# Side-chain preferences of an antibody Fv against a RidA family protein

The target was a RidA family protein from Pseudomonadota, possibly a single domain of it.

Target sequence: MNKQHSTGIAEHVGRYADAVEAPAGSRWLYTAGTPGMRADGTLPSDITGQTELAWSNIMTALDKAGMTAADIVKMTHYLVNPADLAACVAVRSRVLGELRPASMLMVVAALPRPDFLVEVEVVAARAAT

The site lay mainly on helices and adjoining loops, and the binder was an antibody Fv, numbered sequentially along VH and VL.

Starting design: VH: QVQLVQSGAEVKKPGASVKVSCKGSGYIIKDYFTHWVRQAPGQRLEWIGEINPSFRTRRYNQKFKGRVTLTVDISASTAYMELSSLRSEDTAVYYCARELFIGPHVFFDIWGQGTLVTVSS VL: DVVMTQSPLSLPVTPGEPASISCRSSQSLENGLIVAQLNWYLQKPGQSPQLLIYGVSNRASGVPDRFSGSGSGTDFTLKISRVEAEDVGVYYCMQMNHDPYTFGQGTKVEIK

Folding the sequences together gives this model.
């Protein structure tokens, strides 16, 4: 099983683990940067809708690999507006519940398309047995 | 209009199981968390668990430890709660509720009418 | 589990007078970017709960402006500026910050 390690920092910052260790021999899944995009290429206009769809798309990728959100070792969220941080974190919290992957959250100058408010990428690991 | 309509009252013996249905209309059920909450006579509301098919999430209050199962039939727009190994203290009204987001805030905007489950010998 | 404690548990009120209900959590409902997910529900006699206030202070659609919510951290308050006969029932606070989600004991508001 993936093992969480504490450095004492995350408890002052947010709901994530300081580090997550995957066991030897694990199989790995790496997602691309994942926007809040529907299959038809359209996006909601708001951060909550885009973050929900980005996570739904991540869940589809995990499901196709025979994995779940519990297998996520690292998540990274990229936003373009600091005002969107609280709503993005609220969606993330509802999706993950008590799960605590390692996390990076940052506001960047731009994403590849001007209509992207957020992109999410995850790394997941599951023991090979 | 958004509505949640639950199945009718049930009387069960200790050790049996009950499955309560919650039919949602006016929205796409897979895109929302559906929650289950119960209220024993004269007691506070108690959260049982939640399910969202789009996020592949099923989360349960540990108090119900292995006795509760939440499912959604997307084509029927119906959520189900199954509670097994019933005890007399499981006698309660069981509610389903839909979770809604506005900005960073989450809450239950619509509740079902409730389903009385009576467990008696 | 986060314990939500309401005060008072019973609140008889004369119509037209104000009412105030306290809700305290055993842990903070805020941290950095995490906002307080503190909601208020009213359960009228014989009915399902209905949303009054979400996110501490936001009135749900259709809720009269005589209802207001405030607070932060562990300390939250629901106020009714002038109680009306239709306001009778049991008021519950609920937190959605910590698993499991928990409700207060309820405050029964009734006309005396």
């Amino acid at each position: 099983m993936n093992k969480q390690h504490s450095t004492g920092i995350a408890e002052h910052v947010g709901r994530y683990a300081d580090a997550v260790e995957a066991p030897a021999g694990s199989r790995w899944l790496y997602t691309a940067g994942t926007p809040g995009m529907r299959a038809d290429g359209t996006l909601p206009s708001d951060i909550t809708g885009q973050t929900e769809l980005a996570w739904s798309n991540i869940m589809t990728a995990l499901d196709k690999a025979g994995m779940t959100a519990a297998d996520i070792v690292k998540m990274t969220h990229y936003l373009v507006n600091p005002a969107d941080l609280a709503a993005c974190v609220a969606v993330r919290s509802r999706v993950l519940g008590e799960l605590r992957p390692a996390s990076m959250l940052m506001v960047v100058a731009a994403l590849p398309r001007p209509d992207f408010l957020v992109e999410v990428e995850v790394v997941a690991a599951r023991a090979a047995t | 209009q958004v509505q949640l309509v639950q199945s009718g009252a049930e009387v069960k013996k200790p050790g049996a199981s009950v499955k309560v249905s919650c039919k949602g209309s006016g929205y796409i059920i897979k895109d929302y968390f559906t929650h289950w909450v119960r209220q024993a006579p004269g007691q506070r509301l108690e959260w049982i668990g939640e399910i969202n098919p789009s996020f592949r999430t099923r989360r349960y209050n540990q108090k119900f430890k292995g006795r509760v199962t939440l499912t959604v039939d997307i084509s029927a727009s119906t959520a189900y709660m199954e509670l097994s190994s019933l005890r007399s203290e499981d006698t309660a009204v069981y509610y389903c509720a839909r979770e809604l987001f506005i900005g960073p805030h989450v809450f239950f905007d619509i509740w079902g009418q409730g389903t009385l489950v009576t467990v008696s010998s | 589990d986060v314990v939500m404690t309401q005060s008072p548990l019973s609140l008889p009120v004369t119509p037209g007078e104000p009412a105030s209900i306290s809700c305290r959590s055993s842990q903070s409902l805020e941290n950095g970017l995490i906002v307080a997910q503190l909601n208020w529900y009213l359960q009228k006699p014989g009915q399902s709960p209905q949303l009054l206030i979400y996110g501490v202070s936001n009135r749900a659609s259709g809720v009269p402006d005589r209802f207001s919510g405030s607070g932060s951290g562990t300390d939250f308050t629901l106020k009714i500026s002038r109680v009306e006969a239709e306001d009778v029932g049991v008021y519950y606070c609920m937190q959605m910050n910590h698993d499991p989600y928990t409700f207060g004991q309820g405050t029964k508001v009734e006309i005396k």

All structures and binding effects described here were predicted by computation, and none was measured.

In the starting model, target R94 formed salt bridges with VH E50 and E99, hydrogen-bonded to VL Y101 and lay against VH F33, F101 and V106. VH CDR2 covered target E52, W55, M59 and V95, while the VL loops reached target R15, L85, V89 and E98. Each mutant was made from, and compared with, the best design so far, termed the incumbent.

## The VH loops over the helices

The double mutant VH F101L and G103F was a far poorer predicted binder than the starting design. VH F101 had rested against target T48, A90, V91 and R94, and VH G103 had shared a backbone hydrogen bond with T48. The mutant could not be placed reliably, so its contacts were unknown, and neither swap could be blamed alone.

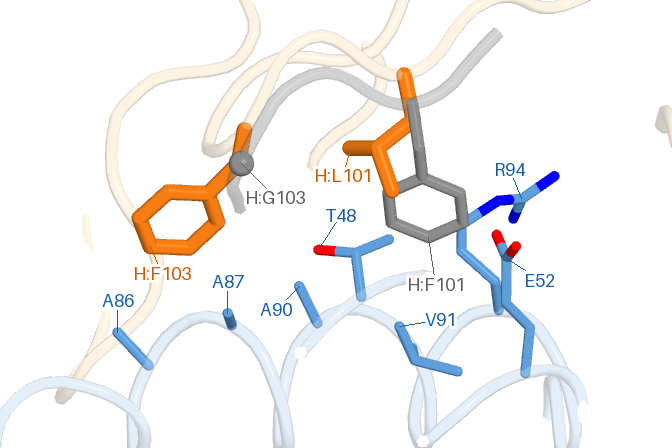
VH F101L and G103F near target T48, A90, V91 and R94, with old side chains in gray, new ones in orange and target residues in blue. In every panel, a dashed line is a polar contact in that particular model; only those that persist from model to model count as bonds in the text.

VH T57R ranked about level with the incumbent and was not kept. The threonine had only grazed target V95, whereas the arginine hydrogen-bonded to the backbone of R94 and V95. However, it brought positive charge close to R94, VH R59 lost its own bond to that residue, and VL D99 stopped packing against target E98. Gains and losses plausibly cancelled.

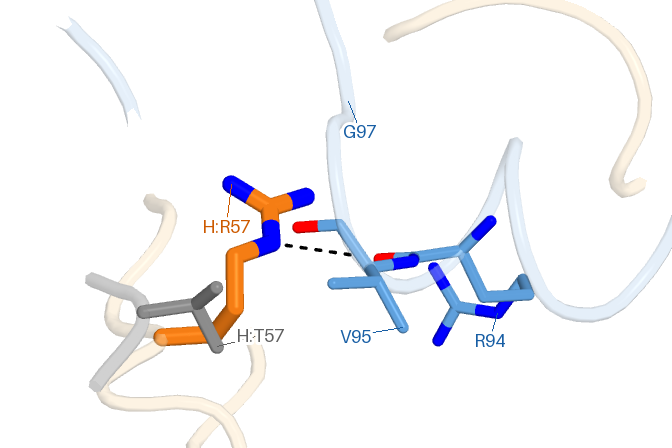
VH T57R beside target R94, V95 and G97.

With VH F55Y, the design ranked lower. The phenylalanine had lain against target E52, W55 and V95. An added hydroxyl may have been hard to accommodate on this partly nonpolar patch, but no dependable model of the mutant complex emerged to support that inference.

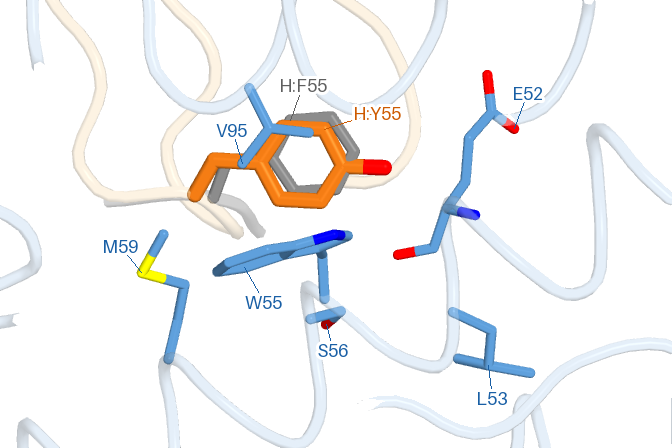
VH F55Y among target E52, W55, S56 and V95.

## The acidic residues and the VL edge

VL D99S gave a better predicted binder and became the incumbent. The aspartate had packed against target E98 and shared a backbone hydrogen bond with it, at the price of holding two negative charges together. Serine scarcely reached E98, which suggested that relief from repulsion outweighed the lost contact.

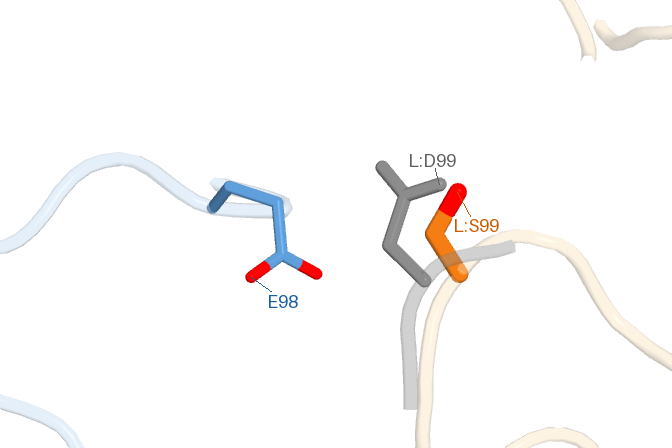
VL D99S next to target E98.

The charge reversal VH E99R ranked far lower. The glutamate had formed a salt bridge with target R94, and the mutant's binding position was uncertain. Replacing an attractive partner with a longer, positively charged side chain probably made the space around R94 inhospitable.

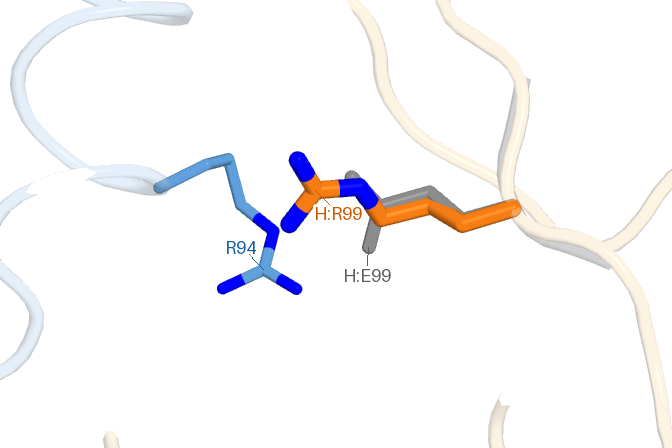
VH E99R, laid onto the earlier design's pose, with target R94.

VL N31Y left the ranking essentially unchanged and was set aside. Where asparagine had brushed target E11, H12 and V13, tyrosine hydrogen-bonded to the backbone of A10, E11 and H12 and lay along E11, V13, G14 and R15. The contacts did not explain why this broader footprint brought no benefit.

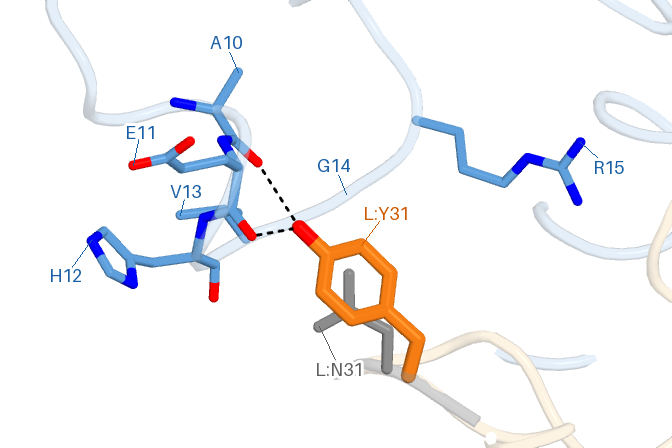
VL N31Y alongside target residues A10 to R15.

## The helical face and its rim

VH F101M ranked higher and joined VL D99S in the incumbent. Methionine touched the same target residues as phenylalanine, namely T48, A90, V91 and R94, while VL Y101 ceased to pack against R94. With no new partner gained, the likely advantage was fit: a flexible, unbranched nonpolar chain may have settled between the helices more easily than a rigid ring.

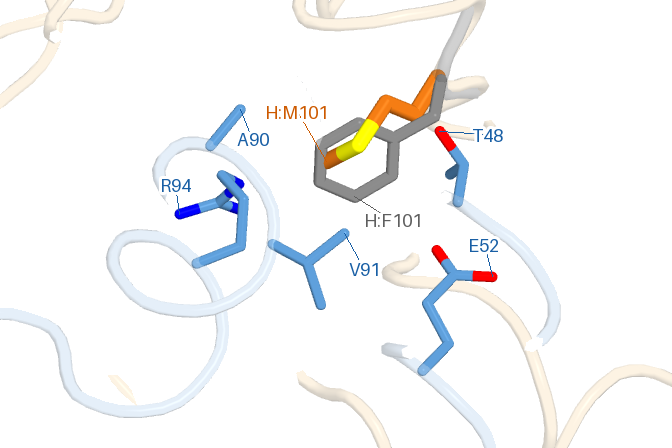
VH F101M among target T48, A90, V91 and R94.

A poorer predicted binder resulted from VH F55V. In the incumbent the ring had spanned target E52 and V95, but valine reached only V95. New hydrogen bonds from VH S54 to target S56 and from VL H98 to target R15 did not compensate. Together with the tyrosine mutant, this suggested a preference for a large, wholly nonpolar side chain.

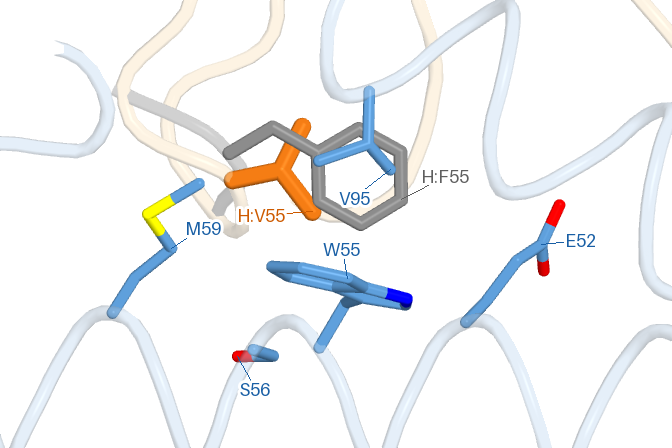
VH F55V with target E52, W55 and V95.

VL N97D ranked much like the incumbent and was not adopted. Both side chains left a backbone hydrogen bond with target R15 in place. Such a bond can be indifferent to side-chain identity, and the added negative charge formed no salt bridge.

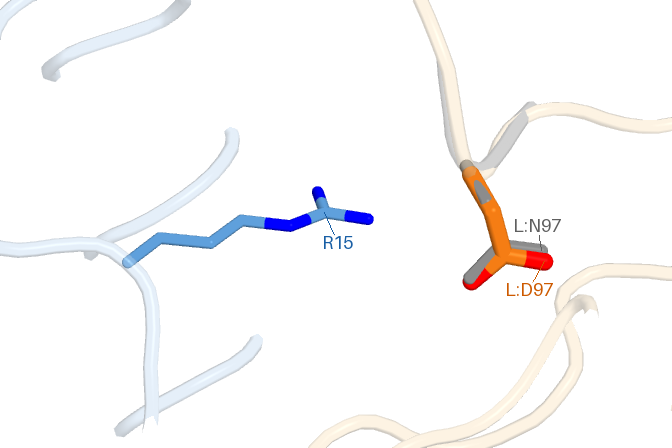
VL N97D beside target R15.

Combining VH E99D with VH M101V produced a far poorer predicted binder. Aspartate preserved the salt bridge to target R94, but valine kept only T48, giving up A90, V91 and R94. VH G103 also lost its backbone bond to T48, although VH F55 gained contact with target W55. The short, branched valine may have underfilled its site, but its effect could not be separated from that of shortening the acid.

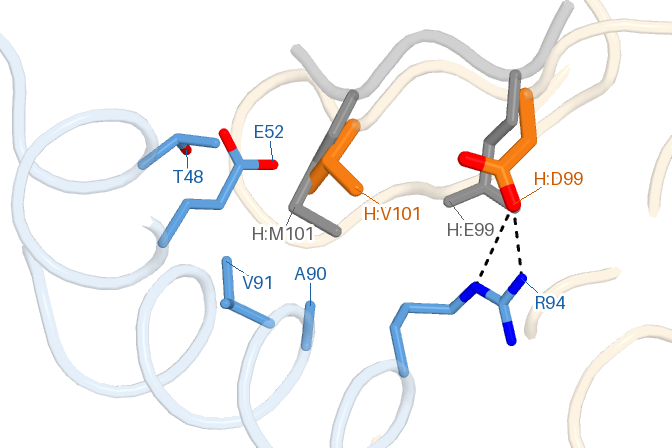
VH E99D and M101V near target T48, A90, V91 and R94.

## VH CDR2 and VL CDR1

The mutant carrying VH R56Y and VL L33Q ranked lower. Tyrosine lay against target M59, T60 and D63 but forfeited the arginine's salt bridge to D63. Glutamine kept the leucine's contact with target V89, left L85, and made hydrogen bonds to R92 and the V13 backbone. Elsewhere, contacts formed with target S56 and E98, while the bond between VH G103 and target T48 disappeared. Lost charge pairing, lost nonpolar packing or both may have been responsible.

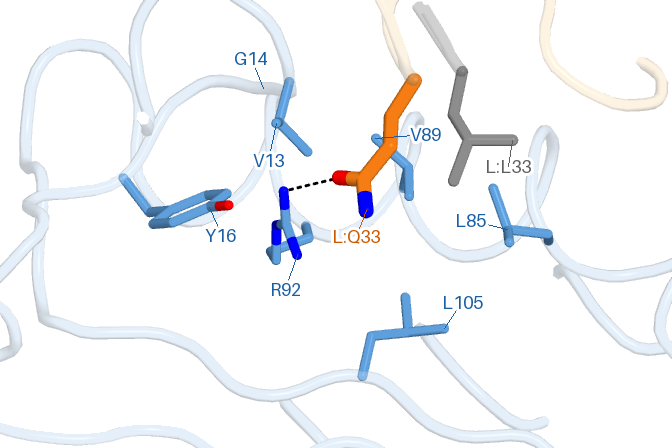
VL L33Q among target V13, L85, V89 and R92.

VH N52S together with VL N31S made a better predicted binder, and both swaps passed into the incumbent. Neither position held a persistent target contact before or after, yet VH F55 gained packing against target W55 and S56. A smaller neighbour might have let that ring settle closer, but neither serine was tested alone, so the gain belonged to the pair.

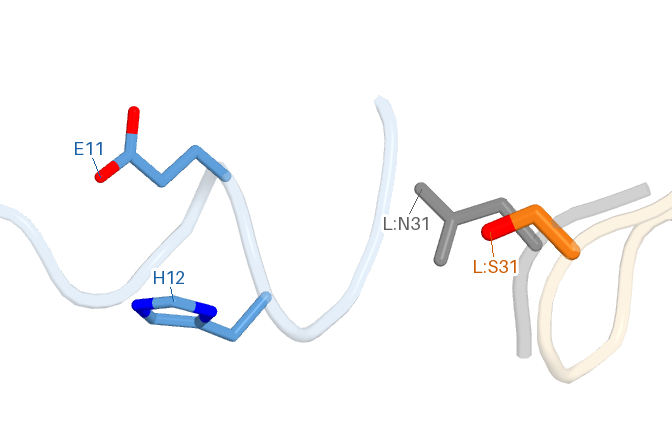
VL N31S near target E11 and H12.

## The surroundings of target R94 and E52

VH F33L ranked below the new incumbent. Phenylalanine had lain against target R94, which leucine hardly touched, and VH F55 withdrew from target W55 and S56. Added contacts from VH R59 to target L96 and G97, and from VL H98 to target R15, did not make up the difference. A flat aromatic face probably suited the arginine better than a branched aliphatic chain.

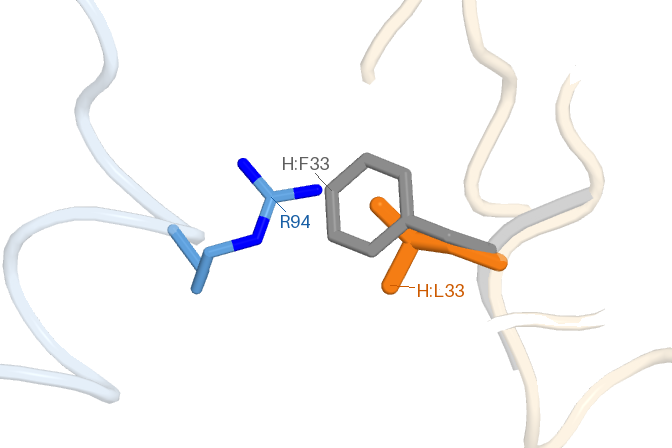
VH F33L beside target R94.

The swap VH E50V yielded a far poorer predicted binder. It removed a salt bridge to target R94, and valine found no lasting contact in its place. VH R59 also lost its bond to the target V95 backbone, despite new packing nearby on V95 and G97. VH E99 alone apparently could not satisfy the enclosed arginine.

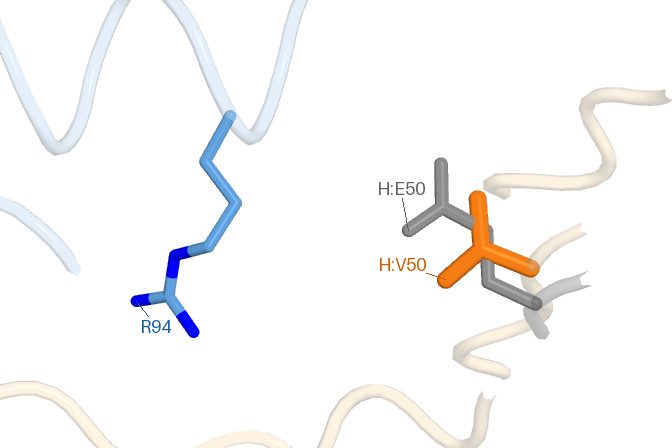
VH E50V with target R94.

VH S54R made no appreciable difference to the ranking, and the incumbent stood. Serine had only skimmed target S56 and M59, while arginine packed against S56 and formed a salt bridge with target E52. VH M101 simultaneously lost contact with target R94, which may have offset the new pairing.

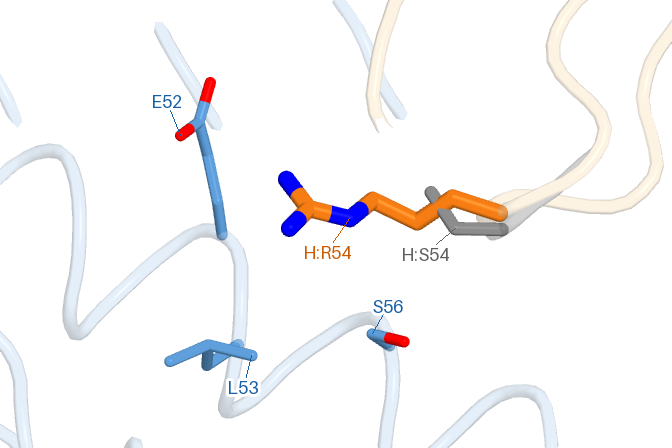
VH S54R near target E52, L53 and S56.

VH M101Y ranked far lower. Tyrosine retained methionine's contacts with target T48, A90, V91 and R94 and added E52, and VL Y101 again packed against R94. These contacts did not account for the drop. Since phenylalanine had been tolerated, crowding or burial of the hydroxyl was a possible cause.

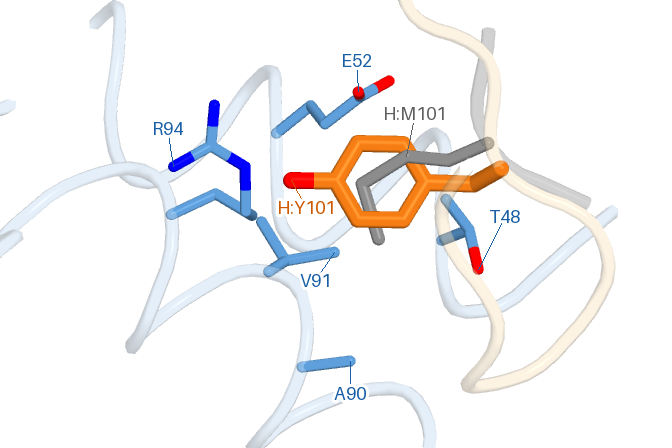
VH M101Y among target T48, E52, A90, V91 and R94.

## The interface as a whole

The best design carried VH N52S and F101M with VL N31S and D99S. It was a far better predicted binder than the starting design, and its interface was modelled with confidence.

Final design: VH: QVQLVQSGAEVKKPGASVKVSCKGSGYIIKDYFTHWVRQAPGQRLEWIGEISPSFRTRRYNQKFKGRVTLTVDISASTAYMELSSLRSEDTAVYYCARELMIGPHVFFDIWGQGTLVTVSS VL: DVVMTQSPLSLPVTPGEPASISCRSSQSLESGLIVAQLNWYLQKPGQSPQLLIYGVSNRASGVPDRFSGSGSGTDFTLKISRVEAEDVGVYYCMQMNHSPYTFGQGTKVEIK

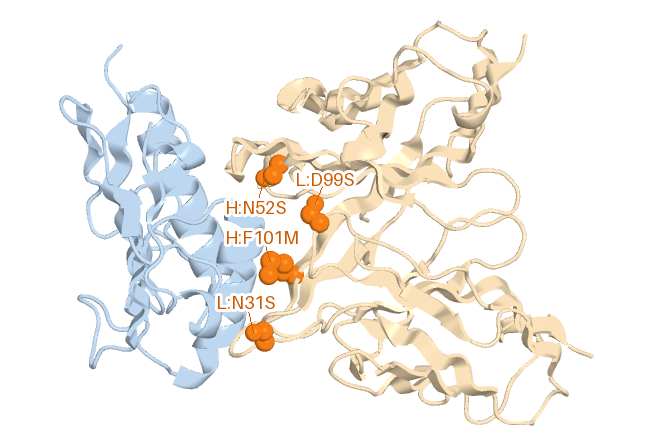
The final complex, with the target in pale blue, the binder in pale orange and side chains that differ from the start as orange spheres.

The predictions favored a binder built around target R94, with glutamates at VH 50 and 99 to pair with its charge and an aromatic ring at VH 33 to flank it. On the neighbouring helices, they favored flexible, nonpolar methionine at VH 101 and phenylalanine at VH 55. At the edge, neutral serine at VL 99 was preferred to an acid facing target E98. Paired swaps gave less specific support for serines at VH 52 and VL 31, and for retaining VH G103, VH R56 and VL L33.

The changes to avoid, by the same predictions, were removing or reversing the charge of either acid beside target R94, placing tyrosine at VH 55 or 101, and trading the rings at VH 33 or 55 for smaller branched chains. Extra hydrogen bonds or a salt bridge at the rim did not by themselves raise the ranking.